Mutating a minibinder against an LprI-domain protein

The target is the lysozyme inhibitor LprI N-terminal domain-containing protein from unclassified Candidatus Rokubacteria.

Target sequence: MNTPGMTLVVLGLTAFCNSGASDGRLTSAQPGPITCALDPGGVRYQRPCEAQFASSAANIKAKASVLQKVGVELGLSRDKIAEVADKTLNSVAWLRDLCADWNACAISQDAYQERKTRLVAIEDNFYSLARQAEKLRQAGTTKSVSDPAVRDLEARFAVHVAEASRLAPGR

Starting binder: EFEDLKKMSPEELQGFANRYFLHLQEHVTSPEDKEKGFSYFIDNTGKPELRKEFDKYKEEGDDDFIERFFRRNFF

Backbone model:
């Protein structure tokens, strides 16, 4: 009885993997495969668009709030930080839209993967920018590295916004 | 049970991974236990590149690294 969390995780995995190849039986909300002529073999496995993104906006907004506080300490533009966060939120919303297109058989596998890769890269880059800002803040307590590195971070903000803007639907 | 993961096609593994992600999100609230569950799953895929990528995301240190790793690799 010394590791209830481990016992629960193991028991949950066992119940979930009743046959190892079972799909959807343990999660009644997961729809089965659909016919999709865009895929080789005519079959497409649907994805959990709502559940997969339930926390995404909240997580980005929380990180953006931290980035605002850190950015003020570094002298970064509040408006630019807000724009970076807004463009990131848009990109995640487009990932959810992309998932809906997948489930509707409205996009080919190649087009889906190309667009997913680009949109995920925007999300990953946002967190990278936030990490860079925090590292600069921590190094700033030593007062040795702030000005050129802050300018580099600002340049990365501008690139981020430009890249995210290029991914807007209907371009 | 997880022996079957190594034999799955990429599409089957993707479908299984999505259902497993939902299961952990619904039934496991501890971030530590959730991470252990994903670690166990990843190691049972037989794909060492996934372990490398998971460890990279973890080392970057963001609280939601598991969700982002998952979106990149299985979504």
């Amino acid at each position: 009885m010394n590791t209830p969390g481990m016992t629960l995780v193991v028991l949950g995995l066992t119940a979930f993997c009743n046959s190892g190849a079972s799909d959807g039986r343990l999660t009644s909300a997961q729809p089965g495969p659909i016919t999709c002529a865009l895929d080789p073999g005519g079959v497409r496995y649907q994805r959990p668009c709502e559940a997969q993104f339930a926390s995404s906006a909240a997580n980005i907004k929380a990180k953006a709030s931290v980035l605002q506080k850190v950015g003020v300490e570094l002298g970064l533009s509040r408006d630019k930080i807000a724009e970076v966060a807004d463009k990131t939120l848009n990109s995640v919303a487009w990932l959810r839209d992309l998932c809906a297109d997948w489930n509707a058989c409205a996009i080919s596998q190649d087009a889906y993967q190309e667009r997913k890769t680009r949109l995920v890269a925007i999300e990953d880059n946002f967190y990278s920018l936030a990490r860079q800002a925090e590292k600069l803040r921590q190094a700033g307590t030593t007062k040795s590295v702030s000005d050129p590195a802050v300018r580099d971070l600002e340049a990365r903000f501008a690139v981020h916004v430009a890249e995210a803007s290029r991914l807007a639907p209907g371009r | 049970e997880f022996e079957d993961l190594k034999k799955m096609s990429p599409e089957e593994l993707q479908g299984f991974a999505n259902r497993y992600f939902l299961h952990l999100q619904e039934h496991v609230t501890s971030p530590e236990d959730k991470e252990k569950g994903f670690s166990y799953f990843i190691d049972n895929t037989g794909k060492p590149e996934l372990r490398k990528e998971f460890d990279k995301y973890k080392e970057e240190g963001d609280d939601d690294f598991i969700e982002r790793f998952f979106r990149r690799n299985f979504f």

Every structure and binding effect here is computed, and none has been checked by experiment.

The first mutant is L22Y+F75M. Binder L22 rests on target P48, while the C-terminal F75 lies against target Q52, F53 and C99. The score is essentially unchanged, so the start remains the baseline. Y22 adds a hydrogen bond to target Q52, and M75 keeps Q52 and F53, suggesting that a flexible hydrophobic side chain can replace the ring.

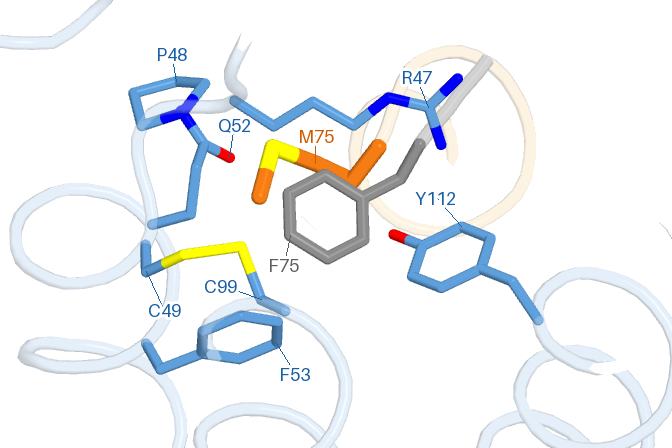
F75M beside target Q52, F53 and C99, with the old side chain gray, the new one orange and target residues blue. In every panel, a dashed line is a polar contact in that particular model; the text follows the consensus of the predictions, so the two can differ.

In F2Y+E12D+R71Q, binder F2 touches target C17, E12 has no stable partner, and R71 forms a salt bridge with target E123. This mutant is far inferior by the score. Y2 leaves the target and D12 hydrogen-bonds to target Y45. Q71 still reaches E123, but without the charge, a plausible cost.

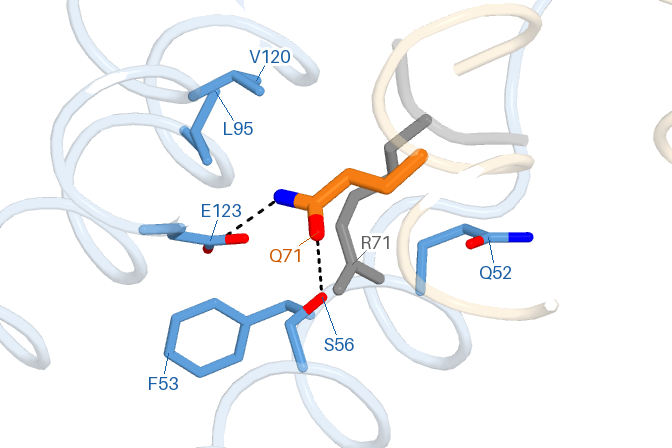
R71Q with target S56 and E123.

E1Q+D4T alters the binder's N-terminus, where E1 touches target C17 and D4 has no lasting contact. The score hardly moves, and the baseline stays. Neither new residue engages the target, so the C17 contact seems dispensable.

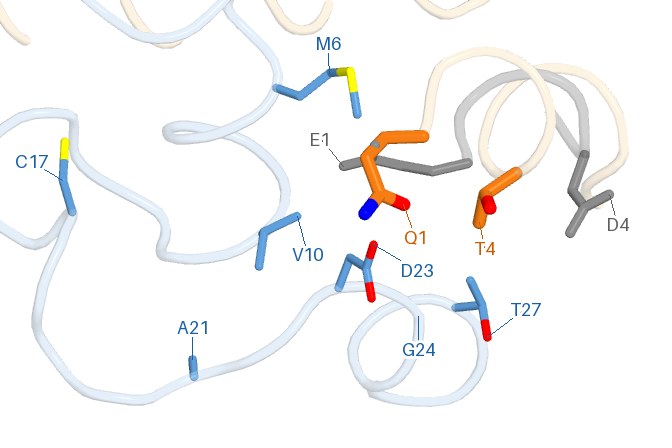
E1Q+D4T near target C17 and D23.

Next comes F16Y+D64S. Binder F16 contacts target F16 and C17, and D64 hydrogen-bonds to target Y127. By the score the mutant is superior, and it becomes the baseline. The binder repositions: Y16 meets target M6, S64 only grazes Y127, and R68 gains target E123. Removing an acid near target E123 and D124 may help, but the mutations are not tested separately.

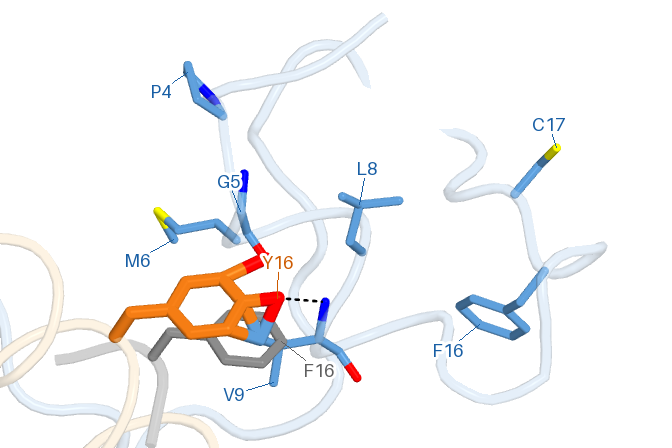
F16Y with target M6, F16 and C17.

R72Q+F75Y changes binder R72, salt-bridged to target D124, and F75, nestled among target R47, P48, Q52, F53 and C99. The score rates it far inferior. The pose moves, Y75 loses F53, and Q72 lies on target V120 without the salt bridge. Either loss could matter.

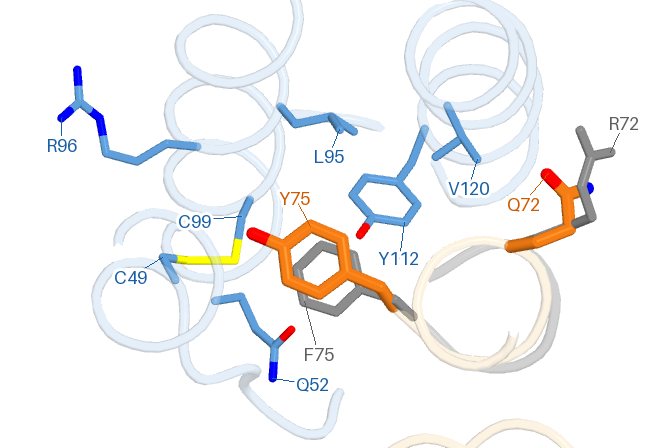
R72Q+F75Y with target Q52, C99 and V120.

In R19N+H27N+R71L, binder R19 touches target P31, H27 has no steady partner, and R71 pairs with target E123. The result is inferior by the score. N19 bonds to the backbone of target A29, and L71 packs against target Q52, F53 and V120. Nonpolar contact apparently does not replace the charge pair.

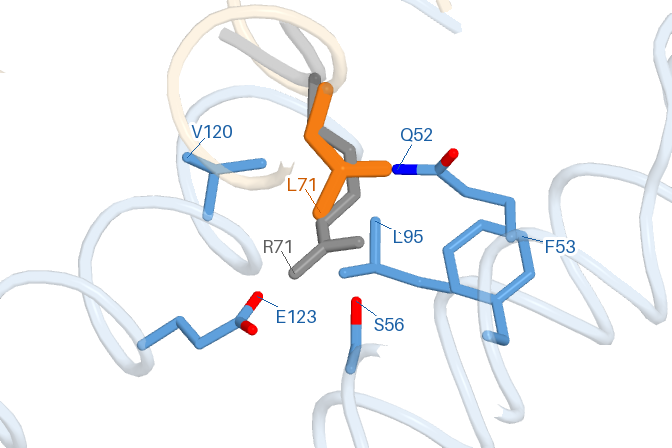
R71L with target F53, V120 and E123.

D62E+R71L+R72Q involves binder residues that all form salt bridges: D62 with target K63 and R131, R71 with E123, and R72 with D124. It scores as far inferior. No reliable pose emerges, so there are no contacts to interpret, though removing both arginines is a likely cause.

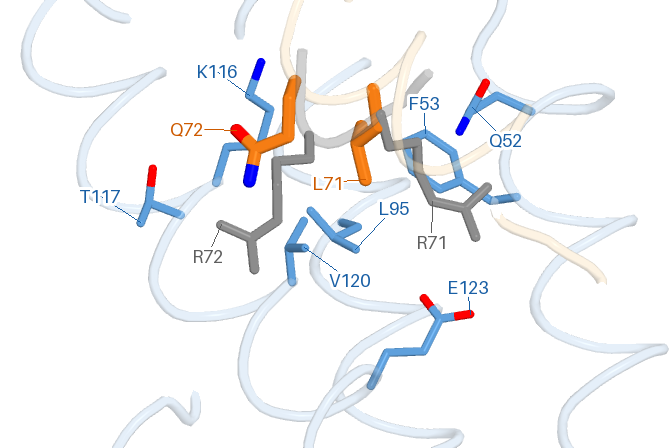
R71L+R72Q with target K116, V120 and E123.

E26D+F74Y changes peripheral binder residues, E26 brushing target A29 and F74 brushing target R47. This one is also far inferior by the score. Neither replacement holds a contact, and the pose shifts. The contacts do not explain so large a drop.

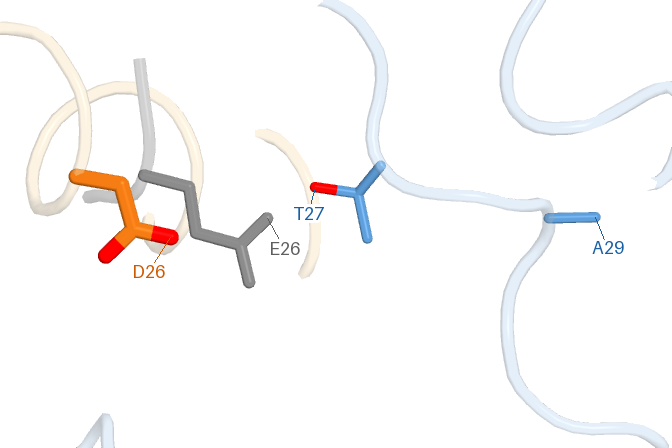
E26D near target T27 and A29.

For Y16L+E67Q, binder Y16 starts on target M6, and E67 has a backbone hydrogen bond to target Q52. The score places the mutant as inferior. In a shifted pose, L16 only skims target C17 and Q67 disengages. Leucine may be too small here, though the two effects cannot be separated.

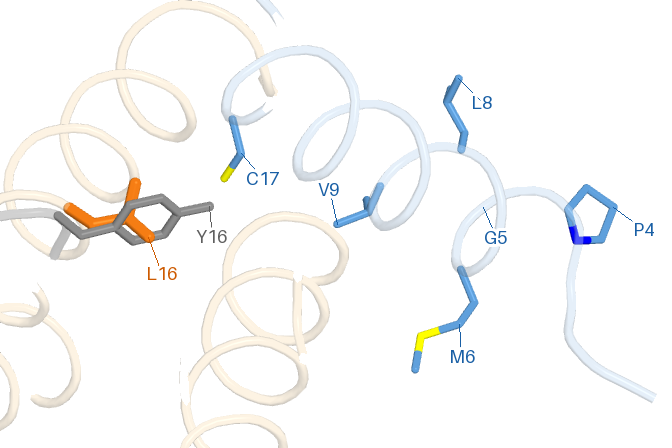
Y16L with target M6 and C17.

Q14N+R72Q alters binder Q14, hydrogen-bonded to target R47, along with R72, the partner of target D124. By the score it is far inferior. The shorter N14 scarcely reaches R47, and Q72 again lacks the salt bridge, a recurring loss that points to position 72.

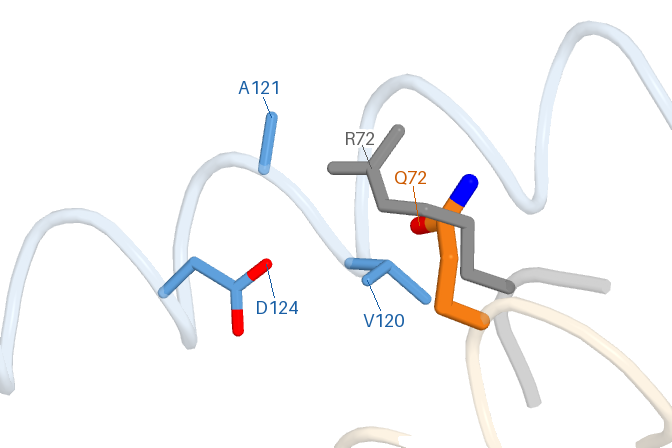
R72Q with target V120 and D124.

In E26D+R71H, binder E26 lightly touches target A29, while R71 spans target Q52, F53 and E123. The mutant proves inferior by the score. D26 has no stable contact, and H71 keeps Q52 and F53 but loses E123. Histidine is probably too short and too weakly charged.

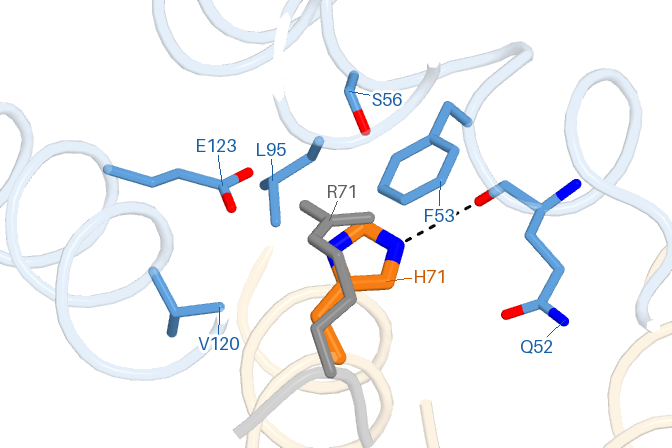
R71H with target Q52, F53 and E123.

E11S+E67Q+R72A replaces binder E11, lying on target Y45, E67, bonded to target Q52, and R72, paired with target D124. It comes out far inferior by the score. S11 and A72 make only glancing contacts. Q67 hydrogen-bonds to target Q52, S55 and N59, but that seemingly cannot offset losing the D124 pair.

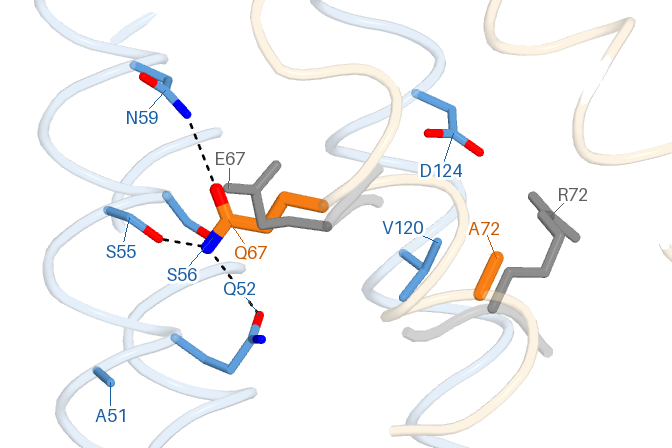
E67Q+R72A with target Q52, S55, N59 and D124.

In D4M+Q25D+R71E, binder D4 grazes target G5, Q25 bonds to the backbone of target A51, and R71 pairs with target E123. The score marks it inferior. M4 remains peripheral and D25 loses its bond. E71 hydrogen-bonds to target S56 but sits close to E123, where repulsion is expected.

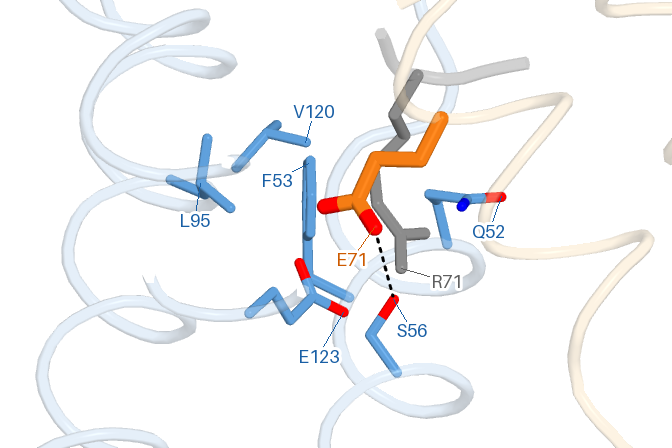
R71E with target S56 and E123.

R19A+L22Y+F75D changes binder R19, on target P31, L22, on target A29 and Q30, and F75, whose neighbors include target F53 and C99. This combination is far inferior by the score. A19 meets target F16 and Y22 meets target R25. D75 gains a salt bridge to target R47 but abandons F53 and C99. Since methionine was tolerated alongside L22Y, lost hydrophobic character is a reasonable suspect.

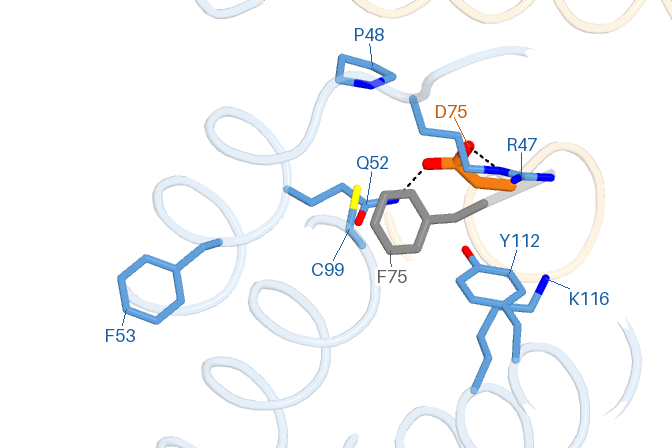
F75D with target R47, F53 and C99.

In G15S+F21Y+G37R, binder G15 just reaches target Y45, F21 rests on target Q52, and G37 has no steady contact. The mutant is superior by the score and becomes the baseline. S15 packs against Y45 and R37 against target T14, while Y21 comes off the target. As the pose adjusts, binder Y16 finds target L26 and N18 bonds to Q52. Replacing helical glycines may also steady the fold, but no single mutation can be credited.

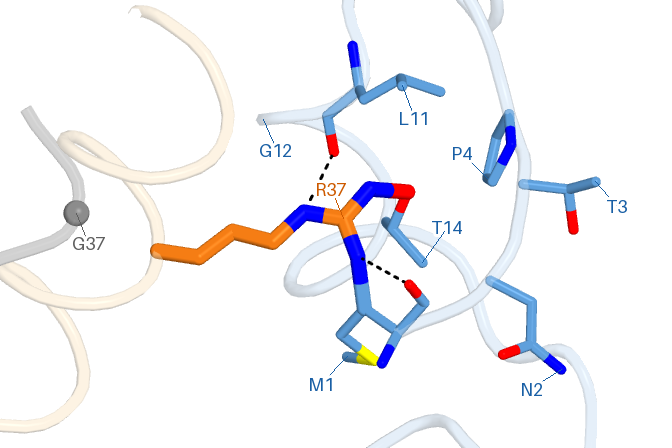
G37R near target G12 and T14.

H23D+F75Y alters binder H23, lying on target L26, and F75, which packs against target Q52 and bonds through its backbone to target R47 and Y112. The score finds it inferior. Y75 keeps those contacts and adds target F53 and C99, while D23 largely leaves L26. An acid probably suits that leucine poorly, although the tyrosine may contribute.

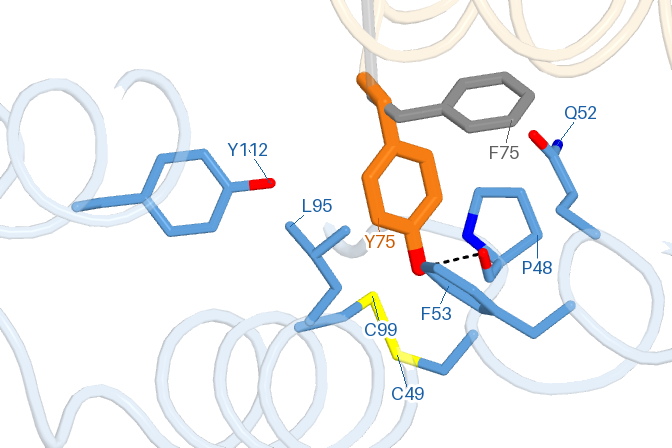
F75Y with target Q52, F53, C99 and Y112.

In E1N+Y16T+Y20M, binder E1 is peripheral, Y16 and Y20 both cover target L26, and Y16 also bonds to the backbone of target G24. It is inferior by the score. N1 is free, and T16 and M20 move toward target L13, with T16 barely reaching it. Binder R19 and H23 also lose L26, suggesting that the rings hold this patch together.

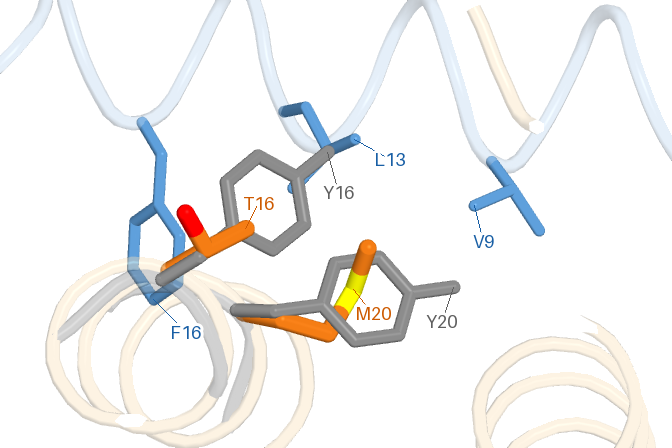
Y16T+Y20M with target V9, L13 and F16, the old binder superposed on the new pose.

The best design overall carries G15S+F16Y+F21Y+G37R+D64S. It is far superior to the start by the score, and its interface is predicted with confidence.

Final binder: EFEDLKKMSPEELQSYANRYYLHLQEHVTSPEDKEKRFSYFIDNTGKPELRKEFDKYKEEGDDSFIERFFRRNFF

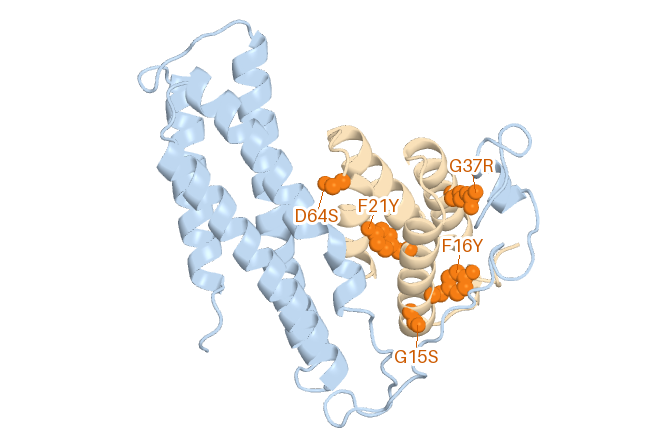
The final complex, target pale blue and binder pale orange, with side chains that differ from the start as orange spheres.

The predictions favor, above all, arginines at binder positions 71 and 72, facing target E123 and D124. Every mutant lacking either is inferior, and far inferior whenever R72 goes, although other mutations always accompany these. Binder Y57 and R68 also engage D124, while E60 and D62 complement the basic patch of target R131 and K63; their individual importance is untested.

At binder position 75, by target Q52, the models favor phenylalanine and appear to tolerate methionine, whereas tyrosine and aspartate occur only in inferior mutants. Along the first helix they favor tyrosines at 16 and 20 and histidine at 23 around target L26, with Q14 reaching target R47. S15 against target Y45, R37 against T14 and the small, neutral S64 by N59 are worth keeping along with the mutations they arrived with. The changes to avoid are neutralizing or reversing the arginine pair, shrinking residue 16, and placing acids at 23 or 75, even when the replacement brings new polar contacts.